A tryptophan projecting from one helix was the most distinctive residue of the site, a largely helical surface on a glutathione S-transferase N-terminal domain-containing protein from Pseudomonadota. A 64-residue minibinder met this surface with two helices and an N-terminal loop. All structures and effects on binding described here were computed, and none was measured.

Target sequence: MGTPCRILGKASSINVRKVLWTCEELDLSYQQEDWGSGFQSTHSPEFLALNPNAQVPVLIDDAGALWESNSICRYLANLHPGSGLLPIAPRARALVEQWMDWQGTQ

Starting binder sequence: NRFDNEGADAGMTPEEKKARKERKLRTLKVFFAQVAEAAAKGLVPQYILAIIFNYPILEYVLNQ

Co-folded model of the target and the binder:
């Protein structure tokens, strides 16, 4: 297991919890850092350089920063295709993704 | 947080908020019915991300 990825965002955020839960399902090492209301400001220049939308979560790994919780979860699943968390077959994948995308639009 | 209702509920009447909540609950019932059908076919593992995404919506809606 390589260097743990960093996940920026307070654990009370539902979108942060989606990423943390995905990491747990994949048995990944990660370091969660408290950002957002009541912690470090997401409007600081430092945070805005990582996510211009000033929103948590943000994943930081060796490839850099990635934001948008649904995209982060897909990325992590795609790094571990044997996990089965995201289907490869097009119809099965579309059925799972319609529910993930529905969640993202509310 | 995509479940932040402070901005999304601005200007909505109580009736509109109730209708939105009922629509979400109806849609979630369909989702979990599909998960139950997948379980009967041994296909639950491929739905794990969808469950991760939608279980917190259920918790949020039930606690309003």

The first step put serine in place of Leu28, a residue of the binder's first helix that rested against the target's Trp102. The variant came out behind the starting design in the prediction and was dropped. It could not be placed reliably on the target, but a small polar side chain would presumably cover the indole less well than leucine.

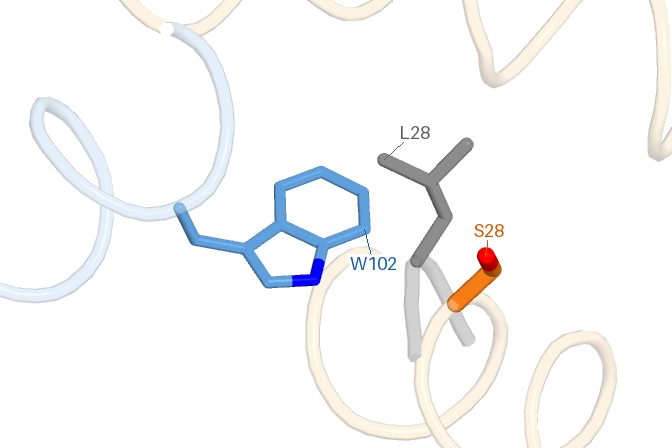
Serine in place of Leu28 near target Trp102, with the old side chain gray, the new one orange and the target blue. These views use one predicted model apiece and draw its polar contacts as dashes; the text follows the consensus of the predictions, so the two can differ.

Further along that helix, proline was tried in place of Gln34, which lay against the target's Trp99 and hydrogen-bonded to it. Predicted affinity was lower, and the starting design stood. The binding geometry was uncertain, although proline cannot supply that hydrogen bond and may also have distorted the helix.

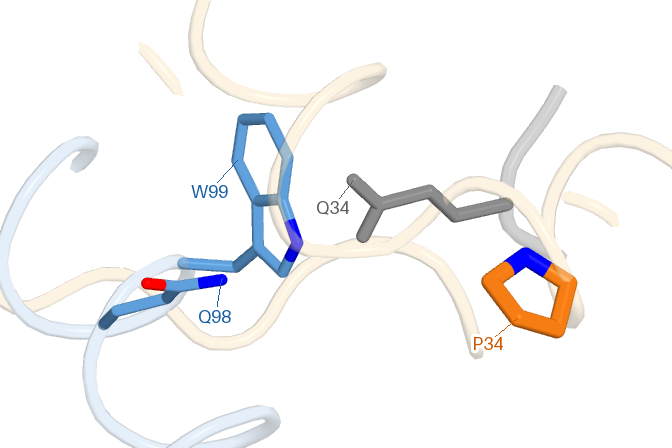
Proline in place of Gln34, overlaid on the earlier design's pose, with target Gln98 and Trp99.

In the binder's second helix, methionine went in place of Ile57, which touched the target's Gln103. The substitution was predicted to boost binding and was carried forward. Met57 kept that contact and also reached target Trp102 and Gln106, while binder Pro56 shifted from target Ile14 to Trp21. A longer, flexible side chain probably followed this surface better than a branched one.

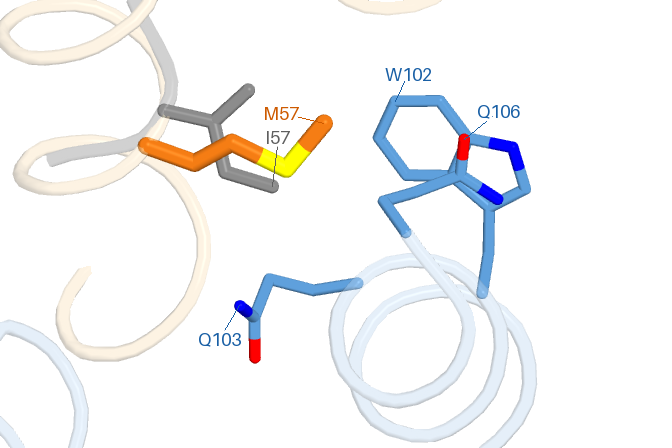
Methionine in place of Ile57, with target Trp102, Gln103 and Gln106.

The next step combined phenylalanine in place of Asn54 with isoleucine in place of Glu59. Asn54 had hydrogen-bonded to the backbone of target Trp99 and touched Trp102 and Gln103, while Glu59 formed a salt bridge with target Arg17. The pair came out far behind the best design so far in the prediction and was discarded. No dependable pose emerged. Both substitutions removed polar partners of the target, and their effects could not be separated.

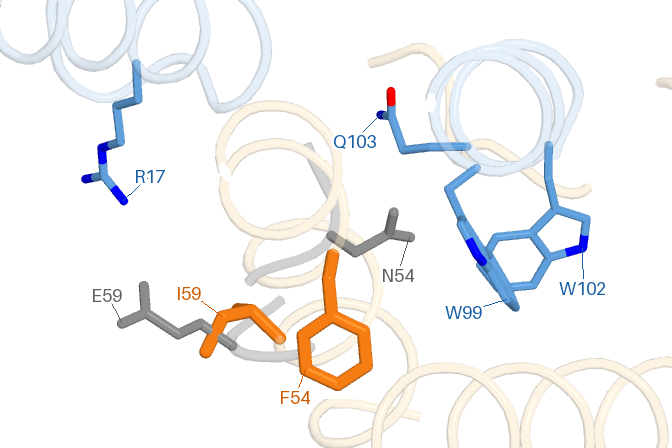
Phenylalanine in place of Asn54 and isoleucine in place of Glu59, with target Arg17, Trp99, Trp102 and Gln103.

Leucine was then put in place of Phe3, a binder loop residue that by this stage had no consistent contact with the target. Predicted affinity was higher, so the leucine was kept. It settled against target Ile14, perhaps fitting there more easily than an aromatic ring. Elsewhere, binder Arg2 met target Gln106, binder Pro56 replaced Tyr60 against target Ile14, and binder Met57 left target Trp102.

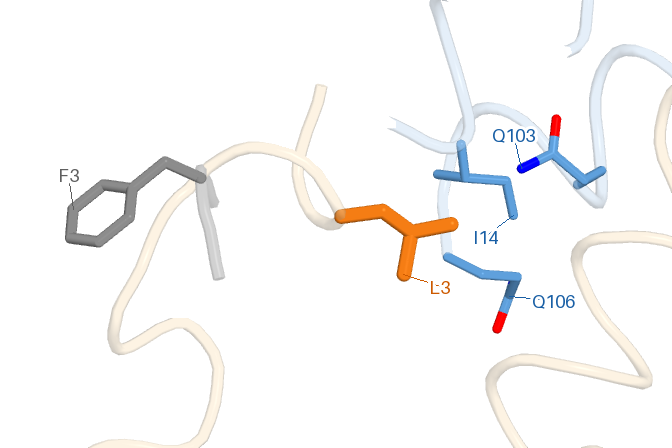
Leucine in place of Phe3, the old binder overlaid on the new pose, with target Ile14, Gln103 and Gln106.

Aspartate in place of Glu59 shortened the binder's salt-bridge partner for target Arg17 without changing its charge. This was predicted to diminish binding greatly, and glutamate stayed. Asp59 only grazed the arginine, and binder Tyr60 took over from Pro56 against target Ile14. Negative charge was apparently of little use without the length to deliver it.

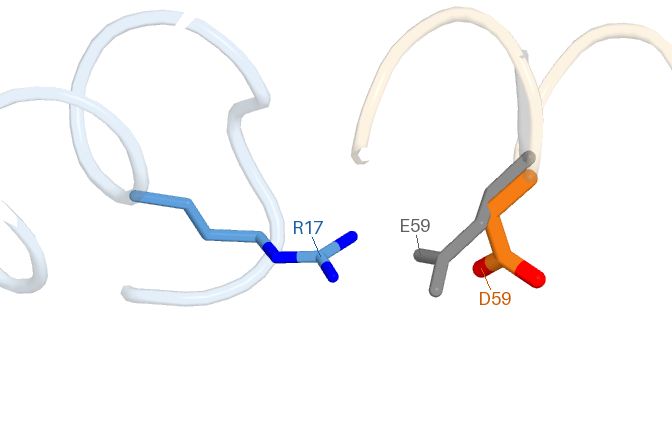
Aspartate in place of Glu59, with target Arg17.

Another step placed glutamate in place of Ala8, a loop residue with no regular partner on the target. Predicted affinity was essentially unchanged, and alanine was retained. The glutamate made no lasting contact either, which probably explained the indifference.

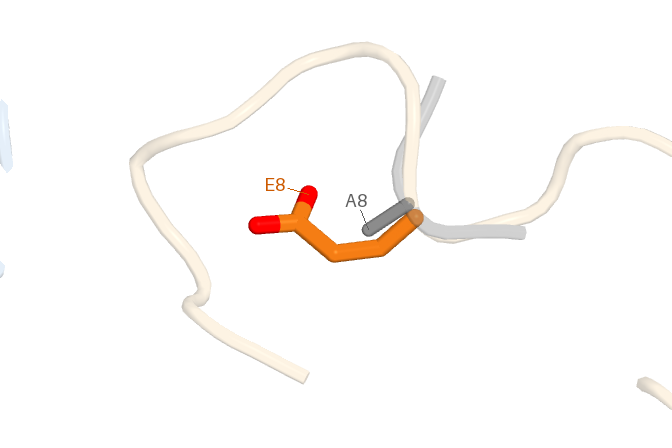
Glutamate in place of Ala8, with no target residue near enough to be drawn.

On the first helix, alanine was tried in place of Phe31, whose ring lay against target Trp99. The prediction put this variant far behind, and it was set aside. Its position on the target was unresolved, but a methyl group seemed unlikely to replace the broad contact between two aromatic side chains.

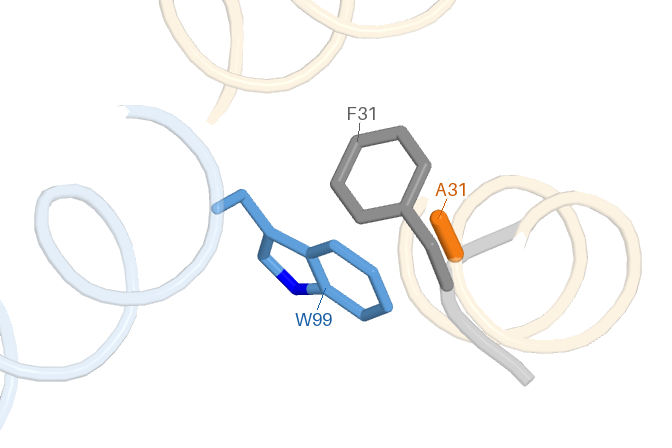
Alanine in place of Phe31, with target Trp99.

Lysine in place of Ile48 came together with valine in place of Ala50, both on the second helix. Ile48 had contacted target Glu25 and Leu85, whereas Ala50 only brushed target Val96, Trp99 and Met100. Predicted affinity was much lower, and neither substitution was kept. Lys48 preserved the isoleucine's contacts and added a salt bridge to Glu25, and Val50 pressed against Val96 and Trp99. However, binder Asn54 lost its hydrogen bond to the Trp99 backbone and its contacts with target Trp102 and Gln103. The bulkier valine may have pushed that part of the helix away, although it was never tested alone.

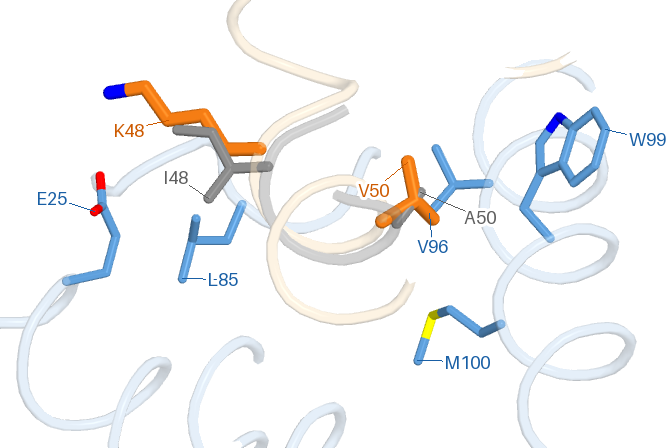
Lysine in place of Ile48 and valine in place of Ala50, with target Glu25, Leu85, Val96, Trp99 and Met100.

Arginine in place of Ile48 followed as a single substitution, at the same position against target Glu25 and Leu85. It came out ahead in the prediction and gave the best design so far. Arg48 still touched Leu85, formed a salt bridge with Glu25 and hydrogen-bonded to the backbone of target Ser83. Its aliphatic stem and charged tip seemed well matched to this partly nonpolar, partly acidic patch.

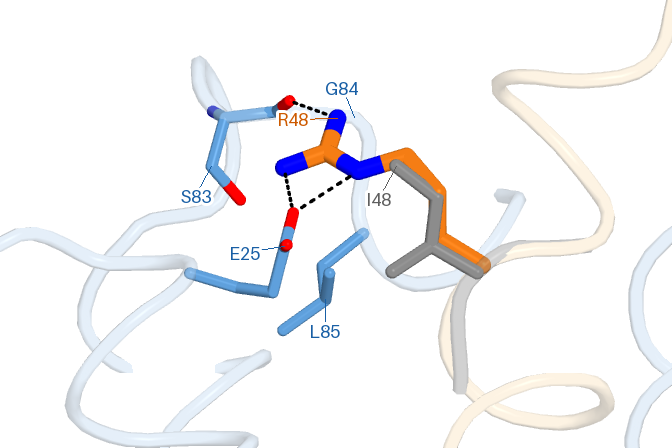
Arginine in place of Ile48, with target Glu25, Ser83, Gly84 and Leu85.

One helical turn away, phenylalanine went in place of Ile52, which sat against target Lys18, Trp21 and Glu25. The change was predicted to diminish binding sharply and was not adopted. The ring kept Lys18 and Trp21, and the start of the binder helix gained contacts, but binder Tyr55 and Pro56 left Trp21 and the Glu59 salt bridge to target Arg17 broke. The extra bulk may have tilted the helix.

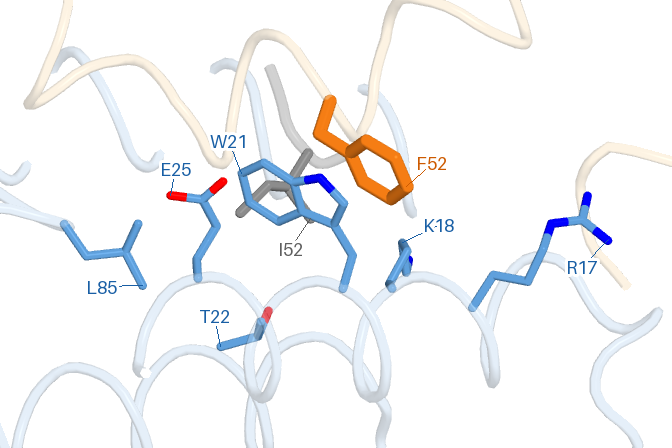
Phenylalanine in place of Ile52, with target residues including Arg17, Lys18, Trp21 and Glu25.

Histidine in place of Asn1 was paired with tyrosine in place of Arg48. Asn1 had only skimmed target Asn15 and Gln55, while Arg48 engaged target Glu25, Ser83 and Leu85. With predicted affinity lower, both were dropped. His1 found no stable partner, and Tyr48 touched Glu25 and Leu85 without the salt bridge or hydrogen bond. Those losses plausibly outweighed gains nearby, including a backbone hydrogen bond between binder Leu49 and target Leu85, though a contribution from the histidine could not be excluded.

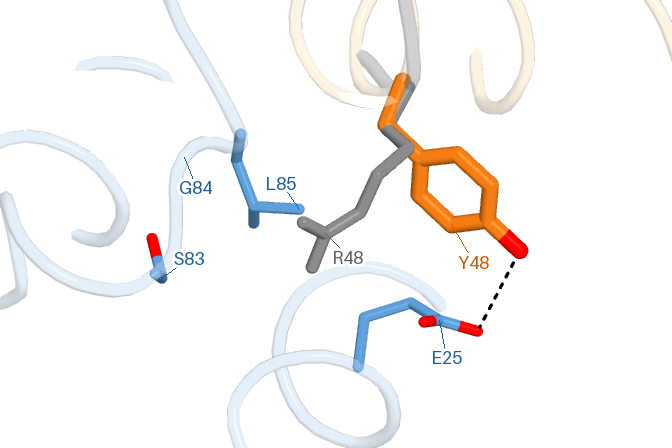
Tyrosine in place of Arg48, with target Glu25, Ser83, Gly84 and Leu85.

In the loop, histidine was next put in place of Arg2, then in marginal contact with target Thr105 and Gln106. The variant came out about level in the prediction, and arginine remained. His2 had no persistent contact, suggesting that neither side chain contributed much.

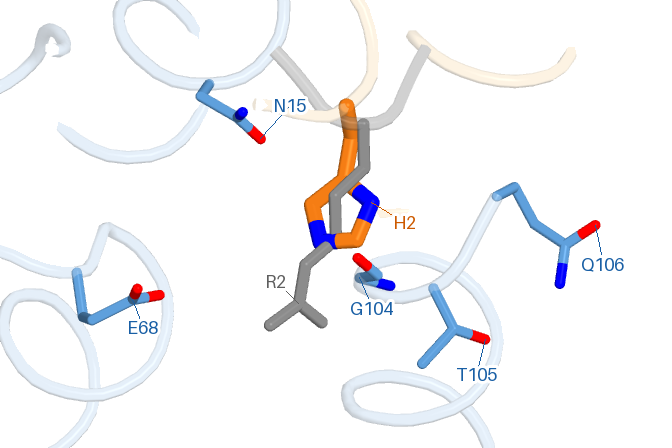
Histidine in place of Arg2, with target residues including Asn15, Thr105 and Gln106.

Tyrosine in place of Phe53 added a hydroxyl to a binder ring lodged among target Lys18, Asn70, Cys73, Met100 and Gln103. Predicted affinity was far lower, and the tyrosine was rejected. The contacts did not explain this, since all survived and a hydrogen bond to Asn70 appeared. Crowding or the cost of burying a hydroxyl may have been responsible.

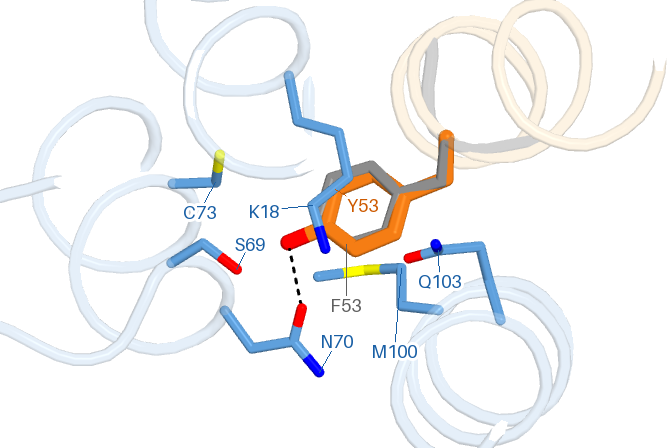
Tyrosine in place of Phe53, with target Lys18, Ser69, Asn70, Cys73, Met100 and Gln103.

Threonine was tried in place of Met57, which then touched target Ile14, Gln103 and Gln106. It came out far behind in the prediction, so methionine stayed. Thr57 scarcely reached Ile14 and Gln103. Binder Lys24 and Asn54 lost hydrogen bonds to the target backbone, although Arg48 gained one. As with isoleucine, a short, branched side chain seemed unable to span this surface.

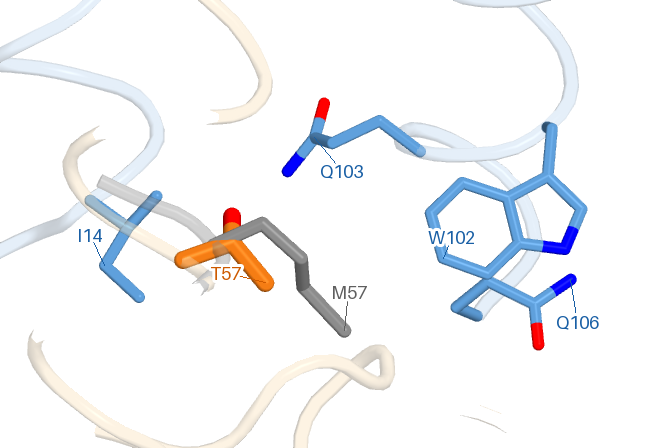
Threonine in place of Met57, with target Ile14, Trp102, Gln103 and Gln106.

Glycine in place of Phe31 revisited the binder's aromatic contact with target Trp99. The substitution was predicted to diminish binding severely and was discarded. As with alanine, no trustworthy arrangement of the complex was found. Loss of the ring was the likely common cause, and glycine may also have loosened the helix.

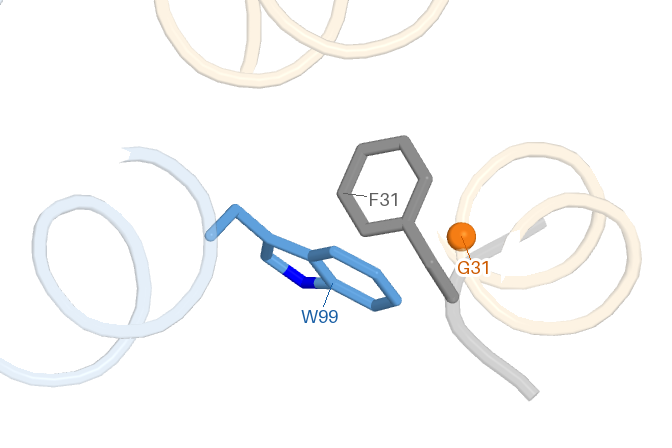
Glycine in place of Phe31, with target Trp99.

Serine then went in place of Leu49, which nestled among target Cys73, Leu85, Leu86 and Met100. Predicted affinity was much lower, and leucine was retained. Ser49 hydrogen-bonded to the Leu85 backbone and still met Leu86 and Met100, but no longer reached Cys73. The polar bond apparently did not compensate for an underfilled hydrophobic pocket.

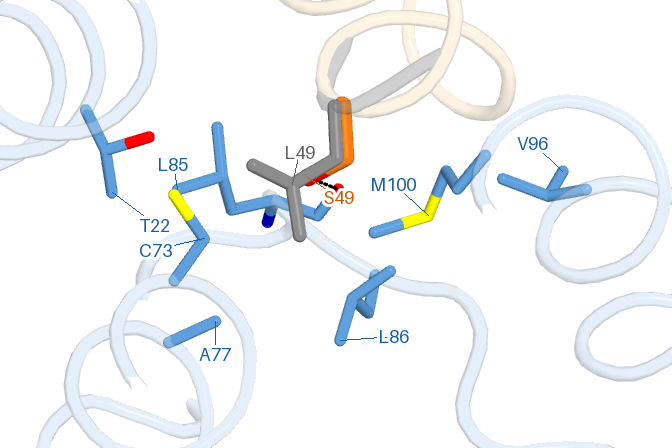
Serine in place of Leu49, with target residues including Cys73, Leu85, Leu86 and Met100.

Alanine in place of Pro45 was combined with valine in place of Phe53. Pro45 had lightly touched target Gly84, and Phe53 occupied the target pocket lined by Lys18, Asn70, Cys73, Met100 and Gln103. Together they were predicted to boost binding, and both were kept. Ala45 remained peripheral, and Val53 held the ring's contacts except Cys73. Binder Leu49 gained target Arg74 and a backbone hydrogen bond with Leu85, binder Ala50 met target Val96, and binder Asn54 left target Trp102. A smaller side chain or a less constrained backbone may have let the helix settle closer, but neither substitution was isolated.

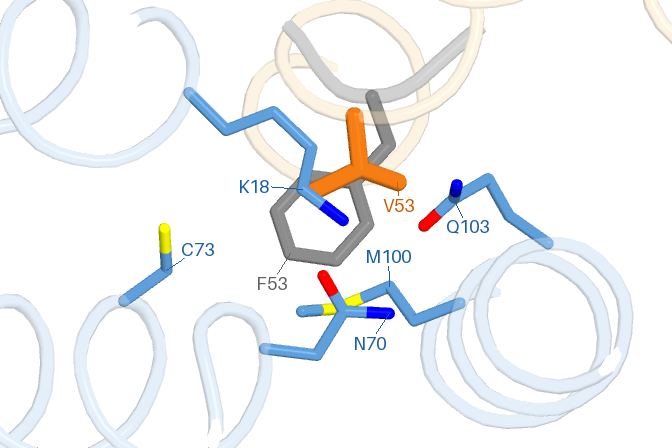
Valine in place of Phe53, with target Lys18, Asn70, Cys73, Met100 and Gln103.

This variant, carrying Leu3, Ala45, Arg48, Val53 and Met57, was the best overall. Its predicted affinity was far higher than that of the starting design, and its interface was modelled with confidence.

Final binder sequence: NRLDNEGADAGMTPEEKKARKERKLRTLKVFFAQVAEAAAKGLVAQYRLAIIVNYPMLEYVLNQ

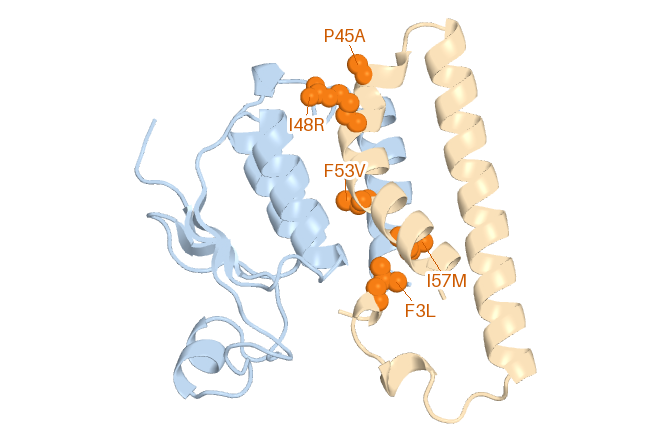
The final complex, with the target pale blue, the binder pale orange and side chains that differ from the start as orange spheres.

The predictions favored a binder whose first helix covered the target's Trp99 and Trp102, using an aromatic ring at position 31, leucine at 28 and a hydrogen-bonding glutamine at 34. On the second helix they favored leucine at 49 to fill the pocket by target Leu85 and Met100, moderately sized nonpolar residues at 52 and 53, and a long, flexible methionine at 57. Around this core they favored charges with sufficient reach, arginine at 48 for target Glu25 and glutamate at 59 for target Arg17, and every retained design kept asparagine at 54 beside the Trp99 backbone. In the binder's loop, leucine at 3 suited target Ile14, while the substitutions at 2 and 8 mattered little. The predictions disfavored small residues at 28, 31, 49 and 57, proline at 34, a shortened acid at 59 and added bulk at 52 or 53, even where a new hydrogen bond came with the change.